The target is the hydroxyphenylacetyl-CoA thioesterase PaaI from Actinomycetes. The site spans several helices, nearby loops and a stretch of β-sheet, and the binder, a 78-residue minibinder, meets it with two helices and their connecting loop.

Target sequence: MWADDRASAGLGIECLDVRHEDGLGAATARMPVTESMVNGHDICHGGFIFALADSAFALACNAGGSLTVAATCDISFVTAARRDDVLVAVARERTTYGRNGITDVTVTRQSDGAVIAEFRGRSRSVGAPTAARTSAPALECRPGSHRPDGDH

Starting binder sequence: SRDEDLKGLLAEIYDELVLQKKYPSEEVSPEERIRFLRLLRGAVEEVLGDTDDEEVISMGRETIKLIDERLREAEAAS

A model of the two together, with the target as the first chain:
Amino acid sequence: MWADDRASAGLGIECLDVRHEDGLGAATARMPVTESMVNGHDICHGGFIFALADSAFALACNAGGSLTVAATCDISFVTAARRDDVLVAVARERTTYGRNGITDVTVTRQSDGAVIAEFRGRSRSVGAPTAARTSAPALECRPGSHRPDGDH
Amino acid sequence: SRDEDLKGLLAEIYDELVLQKKYPSEEVSPEERIRFLRLLRGAVEEVLGDTDDEEVISMGRETIKLIDERLREAEAAS
């Protein structure tokens, strides 16, 4: 289980896909930019974009079933996201070596495909293997809570 | 709400810091750790500049304190 699954769900981050193929994980997550996430100029705080990318990273690197945590991350913000944008993060493990992994995440705006951010995470597997995953749930990536209902 | 979303973001940053301490990586250089810590610090400062909620402010300041402790440790190791 990665670091903050409940906080991600509270931000409206939705897992669309998790897969593990040829020893490498991948994941897709989505987050609508709400009025509560923007500053006075309707620009999304970078921290929420980081949270989305980090969530997708965690899903990808945990897709193989071993508890895996972030060692470090780096993010570059390319294009501002604005209120009502829908952001899609696609994470792909590029390589694993021992307990370590390198995952790239690209965050795009769904409406026009503009790149919002590029993210690289370095991970470390720290736990005993859990049951192997061969496919992602169609609606949820992990059992548990859905996005909060309502206008938050 | 805005304040709940800001708290959620701060909680995620704080939990990341806790996990990094619990599971340190030999592959991360002091320079990489400092860069990541500064990235997280910038995100928290952005939150603090955009709220007047007492609980958000308290969480953000606690998170900054933890980040600054970790920066001091990483700088001593570089």

All structures and changes in binding described here are computed, not measured. Each variant is built on and compared with the working design, the best one up to that point. Swaps always refer to binder residues.

## Variant 1: Asp15→Arg

The Asp15→Arg variant is predicted to bind about as tightly as the starting design. Neither side chain keeps a lasting contact with the target from this position in the first helix, which may be why reversing the charge matters so little. The swap is not kept.

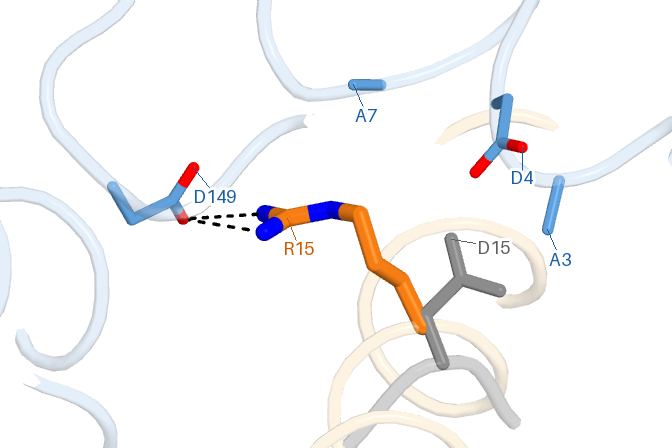
Asp15→Arg near target Ala3, Asp4 and Ala7, with the old side chain gray, the new one orange and target residues blue. These views use one predicted model apiece and draw its polar contacts as dashes; a bond that most other predictions lack is treated as absent in the text.

## Variant 2: Arg2→Asp, Tyr23→Val, Glu46→Asn

With these three swaps, the predicted strength of binding shrinks sharply. In the working design, Arg2 in the first helix hydrogen-bonds to the backbone of target Val38, Tyr23 in the loop rests against target Val69 and Val126, and Glu46 in the second helix hydrogen-bonds to target His45 and Gly46. The variant cannot be placed reliably on the target, so its contacts are unknown. Disturbing three separate regions at once may be too much, and the swaps are dropped.

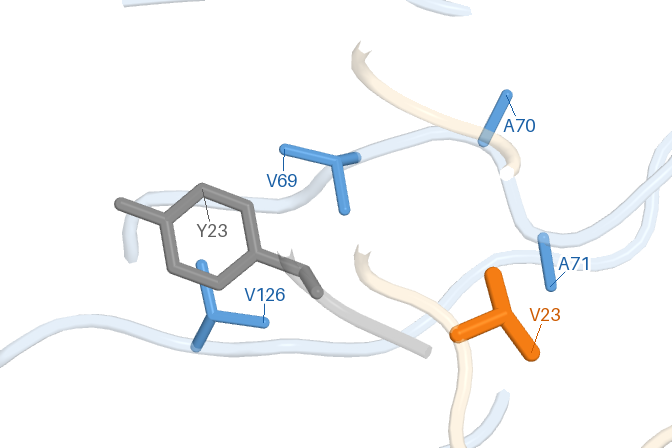
Tyr23→Val, overlaid on the earlier design's pose, with target Val69, Ala71 and Val126.

## Variant 3: Asp5→Leu

Asp5→Leu is flagged for a predicted gain in affinity. Asp5, in the first helix, hydrogen-bonds to target Ser36 and lies against target Phe48. Leucine gives up the hydrogen bond but still touches both residues, and it also reaches target Leu11 and Met37. This largely nonpolar patch probably suits a hydrocarbon better than a carboxylate, which is costly to strip of water. Leu5 enters the working design.

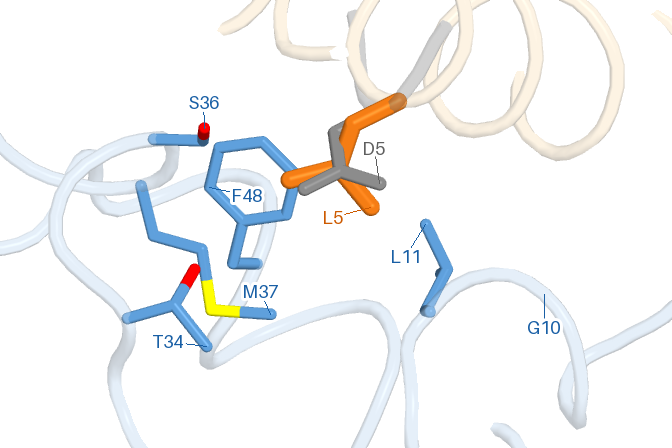
Asp5→Leu with target Leu11, Ser36, Met37 and Phe48.

## Variant 4: Leu5→Pro, Asp15→Tyr, Leu39→Phe

If these swaps were made, binding would be expected to suffer badly. Pro5 no longer reaches target Leu11 or Met37, and nearby binder Arg2 loses its hydrogen bonds to the target backbone. Tyr15 trades the salt bridge that Asp15 now makes with target Arg6 for contact with target Ala7. In the second helix, Phe39 keeps target Ile75 and adds target Phe50 and Phe77. Proline, which lacks a backbone NH and distorts helices, is a plausible cause, though it is not tested alone. None is kept.

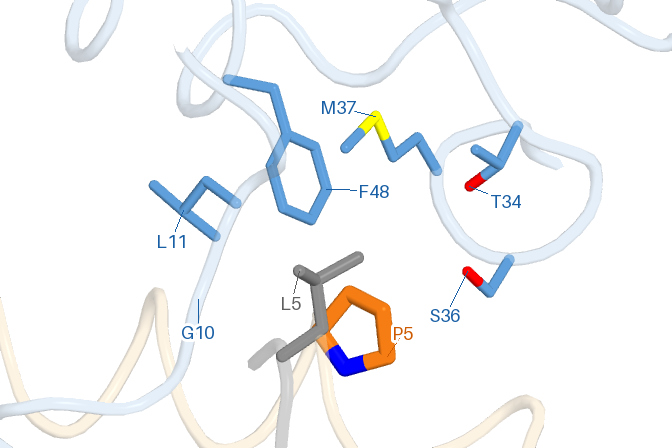
Leu5→Pro with target Leu11, Ser36, Met37 and Phe48.

## Variant 5: Ala11→Glu, Glu12→Asp, Ser25→Gly

In the computation, this trio weakens binding greatly. In the first helix, Glu11 loses alanine's contacts with target Trp2 and Arg6, while the shorter acid at position 12 meets target Ala7 instead of Arg6. Loop position 25 only grazes the target either way, and binder Arg35 loses its salt bridge to target Asp74. Aspartate's poor fit to helices and glycine's flexibility could both contribute. The working design is unchanged.

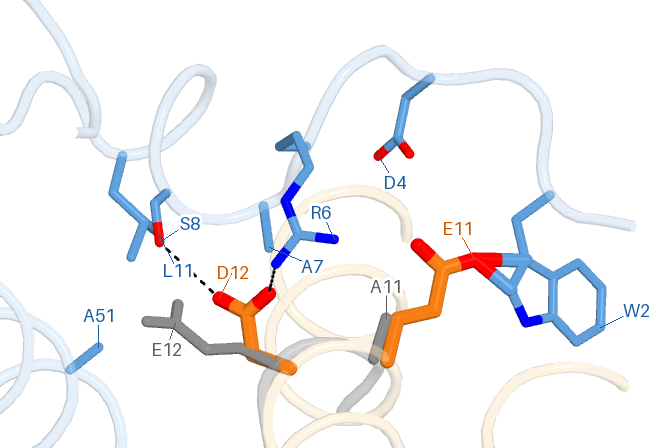
Glu12→Asp and Ala11→Glu with target Trp2, Arg6 and Ala7.

## Variant 6: Asp15→Arg

Now alongside Leu5, the Asp15→Arg variant is predicted to bind about as tightly as the working design. The salt bridge to target Arg6 disappears and arginine finds no stable partner, while binder Tyr14 and Glu62 pick up contacts with target Ala3 and Trp2, respectively. The bridge seems either worth little or easily compensated. Asp15 stays.

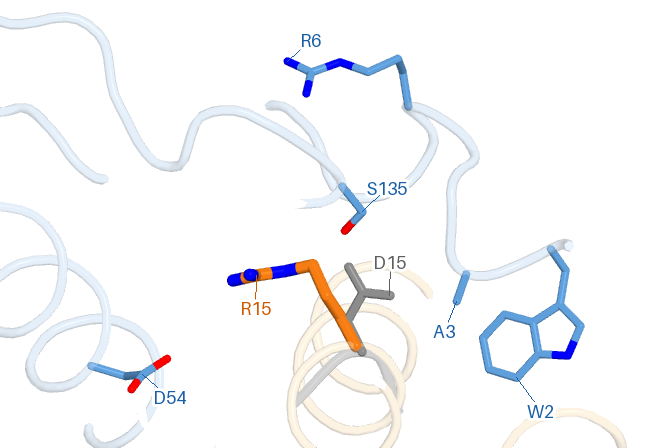
Asp15→Arg with target Trp2, Ala3 and Arg6.

## Variant 7: Asp15→Arg, Glu16→Met, Asp50→Met

For this combination, the modelled strength of binding grows. Glu16, in the first helix, holds a negative charge close to target Asp54; methionine removes that charge and lies against target Phe50 and Asp54. In the second helix, Met50 gives up aspartate's hydrogen bond to target His45 but touches both that ring and target Phe48. Arg15 loses the bridge to target Arg6 and only brushes target Ala3.

Since Asp15→Arg alone is neutral, the methionines probably supply the gain, through less repulsion and more nonpolar contact, but their shares cannot be separated. All three swaps are carried forward.

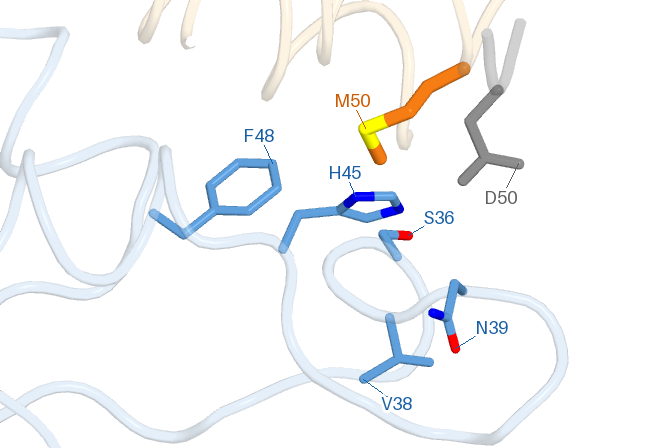
Asp50→Met with target Val38, His45 and Phe48.

## Variant 8: Leu6→Phe, Glu26→Met

This pair is flagged for a large predicted loss of affinity. In the first helix, Phe6 presses against target Phe48, which leucine only skims, while in the loop Met26 forfeits a salt bridge to target Arg124. Binder Leu9 also loses touch with target Phe48, and binder Glu46 loses its hydrogen bonds to the backbone of target Gly46 and Gly47. Crowding by the ring, the missing charge or both may be responsible. Neither swap is kept.

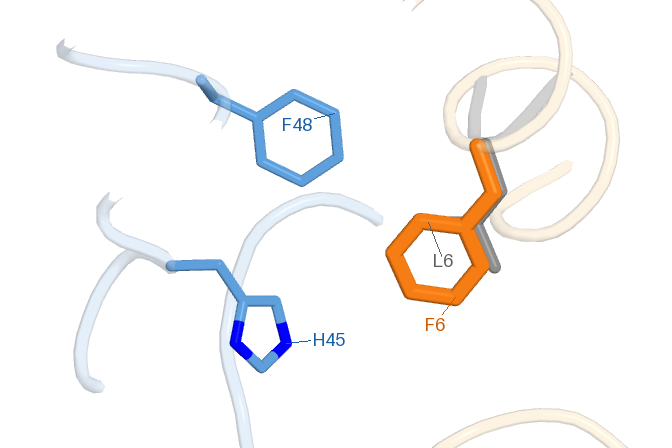
Leu6→Phe with target His45 and Phe48.

## Variant 9: Glu12→Lys, Phe36→His

If both swaps were made, binding would be expected to improve. Glu12 sits near the like charge of target Asp54, whereas lysine forms salt bridges with target Asp4 and Asp54, hydrogen-bonds to target Ser55 and lies along target Ala51. In the second helix, His36 preserves phenylalanine's contact with target Thr72 and Cys73 and adds a hydrogen bond to the latter's backbone. Both changes look complementary, one to an acidic patch and the other to a strand's polar backbone, so neither earns sole credit. Both join the working design.

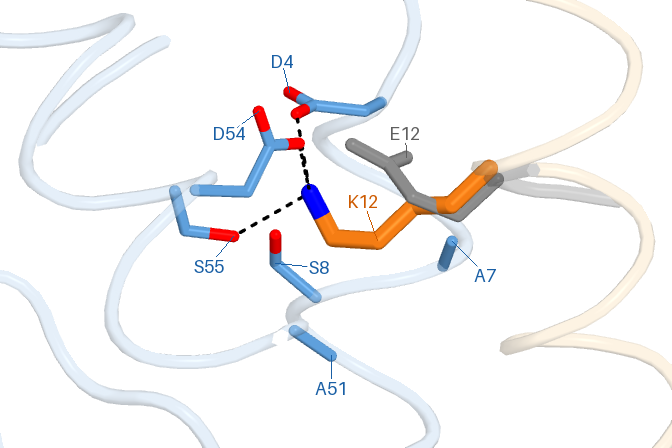
Glu12→Lys with target Asp4, Ala51, Asp54 and Ser55.

## Variant 10: Leu19→Phe, Ser25→Lys, Glu46→Tyr

In the computation, these swaps weaken binding severely. Phe19, late in the first helix, meets target Val69 just as leucine does. Lys25 makes fuller contact than serine with target Ala71 and Asn100 but brings a positive charge near target Arg122. Tyr46 stays against target His45 without glutamate's hydrogen bonds to that residue and to the target Gly47 backbone. Repulsion and lost hydrogen bonds are both reasonable explanations, and the variant is set aside.

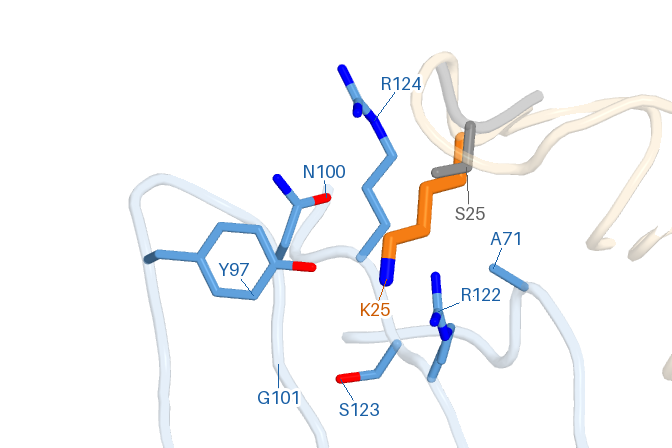
Ser25→Lys with target Ala71, Asn100, Arg122 and Arg124.

## Variant 11: Arg33→Met

The Arg33→Met variant is predicted to hold the target about as tightly as the working design. Arg33, in the second helix, has no persistent target contact. Methionine reaches target Thr72, but binder Gln20 loses a hydrogen bond to the target Ala70 backbone. These changes may be minor or may cancel, and the swap is not adopted here.

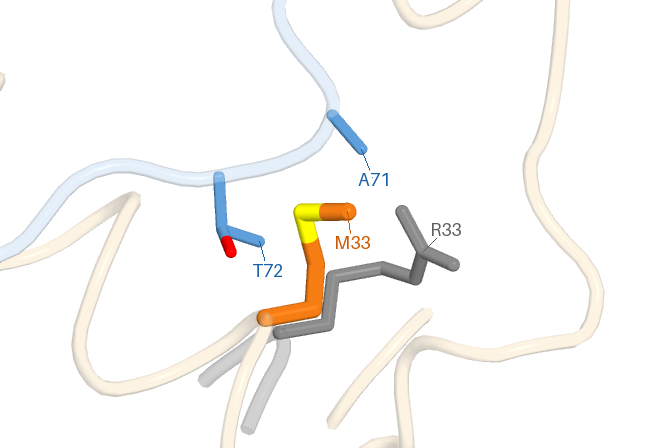
Arg33→Met with target Ala71 and Thr72.

## Variant 12: Ser1→His, Arg2→Thr, Gln20→Leu

With these swaps, the predicted strength of binding persists. Position 1 hardly reaches target Ser36 in either form. Thr2 hydrogen-bonds to that serine, replacing arginine's bonds to the backbone of target Ser36 and Val38. Leu20, late in the first helix, stays against target Ala71 but cannot make glutamine's hydrogen bonds to the target backbone. Those bonds appear replaceable, at least in this combination. The working design stands.

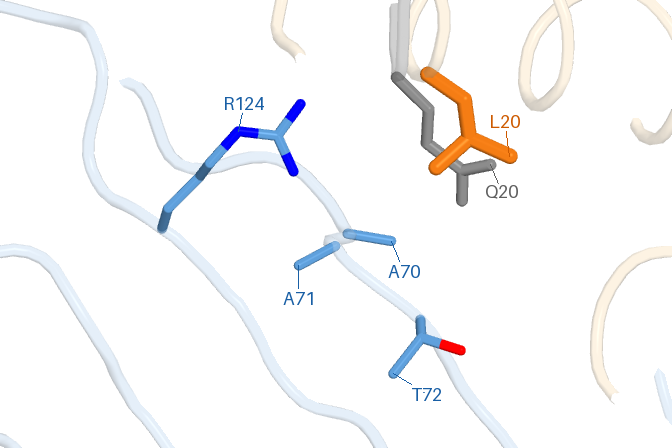
Gln20→Leu with target Ala70, Ala71 and Thr72.

## Variant 13: Pro24→Tyr

Pro24→Tyr is flagged for a predicted loss of affinity. The backbone of Pro24, in the loop, hydrogen-bonds to target Arg124, whereas tyrosine makes no lasting contact. Binder Glu27 and Glu32 also lose their snug fit against target Asn100 and Arg122, although Glu27 gains a hydrogen bond to the asparagine. Proline's rigidity may help shape the loop for its neighbours, and Pro24 is retained.

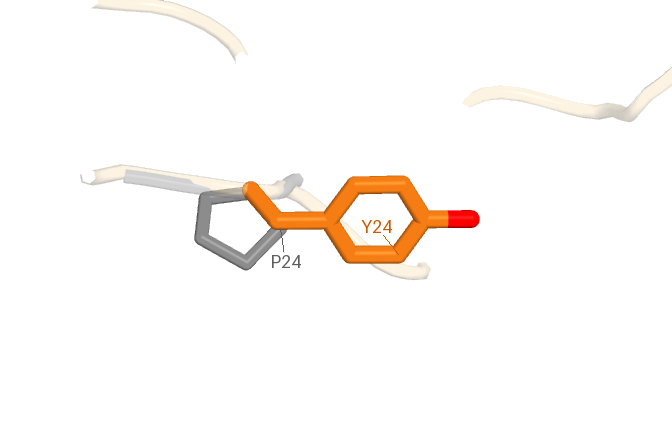
Pro24→Tyr, with no target residue near enough to be drawn.

## Variant 14: Leu5→Arg, Leu9→Lys, Gln20→Phe

If these swaps were made, binding would be expected to be heavily compromised. In the working design, Leu5 occupies the patch around target Met37 and Phe48, Leu9 lies over target Gly47 a helical turn later, and Gln20 bonds to the backbone of target Ala70 and Ala71. No dependable arrangement of the complex emerges for the variant. Placing charges against nonpolar surface is a likely cause, but there are no new contacts to confirm it. The swaps are discarded.

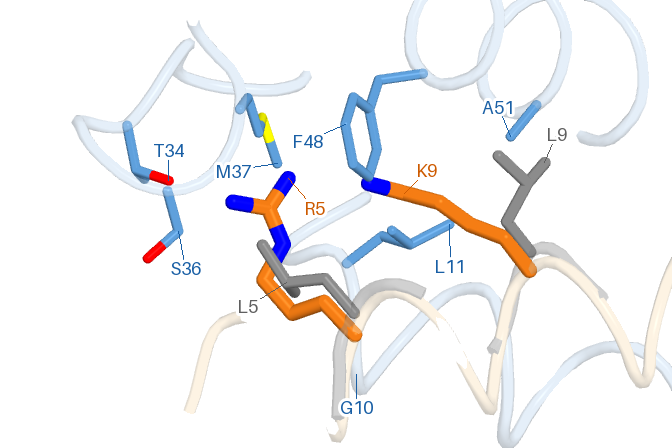
Leu5→Arg and Leu9→Lys, overlaid on the earlier design's pose, with target Leu11, Met37, Phe48 and Ala51.

## Variant 15: Leu9→Phe

In the computation, Leu9→Phe weakens binding. The ring keeps leucine's contact with target Gly47 and adds target Ala51, while binder Leu6 and Ile13 gain contacts with target Phe48 and Phe50. These contacts do not explain the loss; the rigid ring may simply fit less comfortably against the target helix. Leu9 remains.

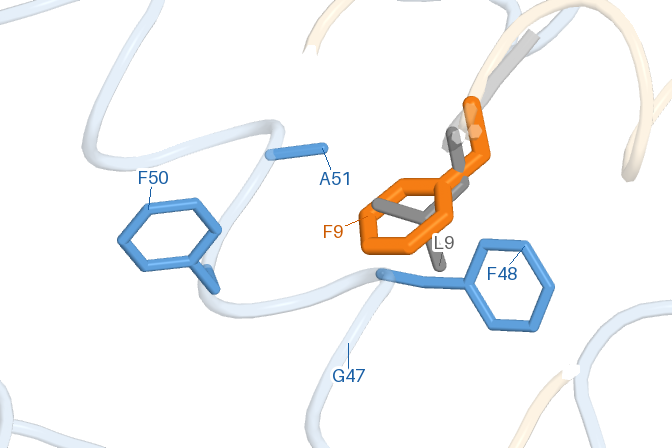
Leu9→Phe with target Gly47, Phe48, Phe50 and Ala51.

## Variant 16: Tyr23→Ile, Arg33→Met, Ala43→Ile

This variant is predicted to bind more tightly than the working design. Ile23 keeps tyrosine's contact with target Val69 and reaches target Ala71 and Arg124, leaving target Val126 to binder Lys22. In the second helix, Ile43 extends to target Gly47 and Phe50, where alanine makes no steady contact. Met33 only brushes target Ala71. Binder Gln20 and Pro24 lose hydrogen bonds to target Ala70 and Arg124, respectively.

Because Arg33→Met alone is neutral, one or both isoleucines probably account for the gain by covering more nonpolar surface. All three swaps are kept.

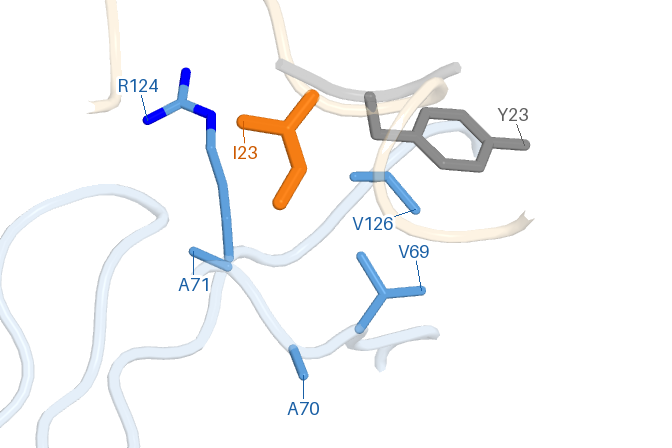
Tyr23→Ile with target Val69, Ala71, Arg124 and Val126.

## The final design and what the target favors

Variant 16 is the best design overall and is predicted to bind far better than the start. It carries Asp5→Leu, Glu12→Lys, Asp15→Arg, Glu16→Met, Tyr23→Ile, Arg33→Met, Phe36→His, Ala43→Ile and Asp50→Met.

Final binder sequence: SRDELLKGLLAKIYRMLVLQKKIPSEEVSPEEMIRHLRLLRGIVEEVLGMTDDEEVISMGRETIKLIDERLREAEAAS

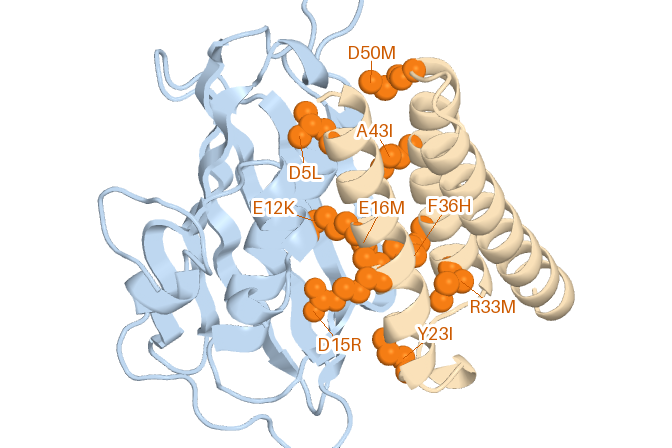
The final complex, with the target pale blue, the binder pale orange and side chains that differ from the start as orange spheres.

The predictions favor nonpolar, nonaromatic side chains over the target's helices. Binder Leu5, the only improvement shown by a lone swap, covers target Leu11, Met37 and Phe48. Binder Leu9, Met16, Leu39, Leu40 and Ile43 continue that surface around target Gly47 and Phe50, flanked by binder Ile23 at target Val69 and binder Met50 at target His45.

Around this core they favor matched polar groups, although the evidence comes from grouped swaps and modelled contacts. Binder position 12 suits a positive charge facing target Asp54, while the acids Glu27 and Glu32 face target Arg124 and Arg122. Binder His36 and Glu46 offer hydrogen bonds to the target Cys73 backbone and target His45. Positions 15 and 33 tolerate the swaps tried alone.

The predictions disfavor phenylalanine at binder position 9 and tyrosine in place of Pro24. Less directly, they argue against proline at 5, charges at 5 or 9, extra bulk at 6, a positive charge near target Arg122, and removal of the binder's Glu26 or Glu46.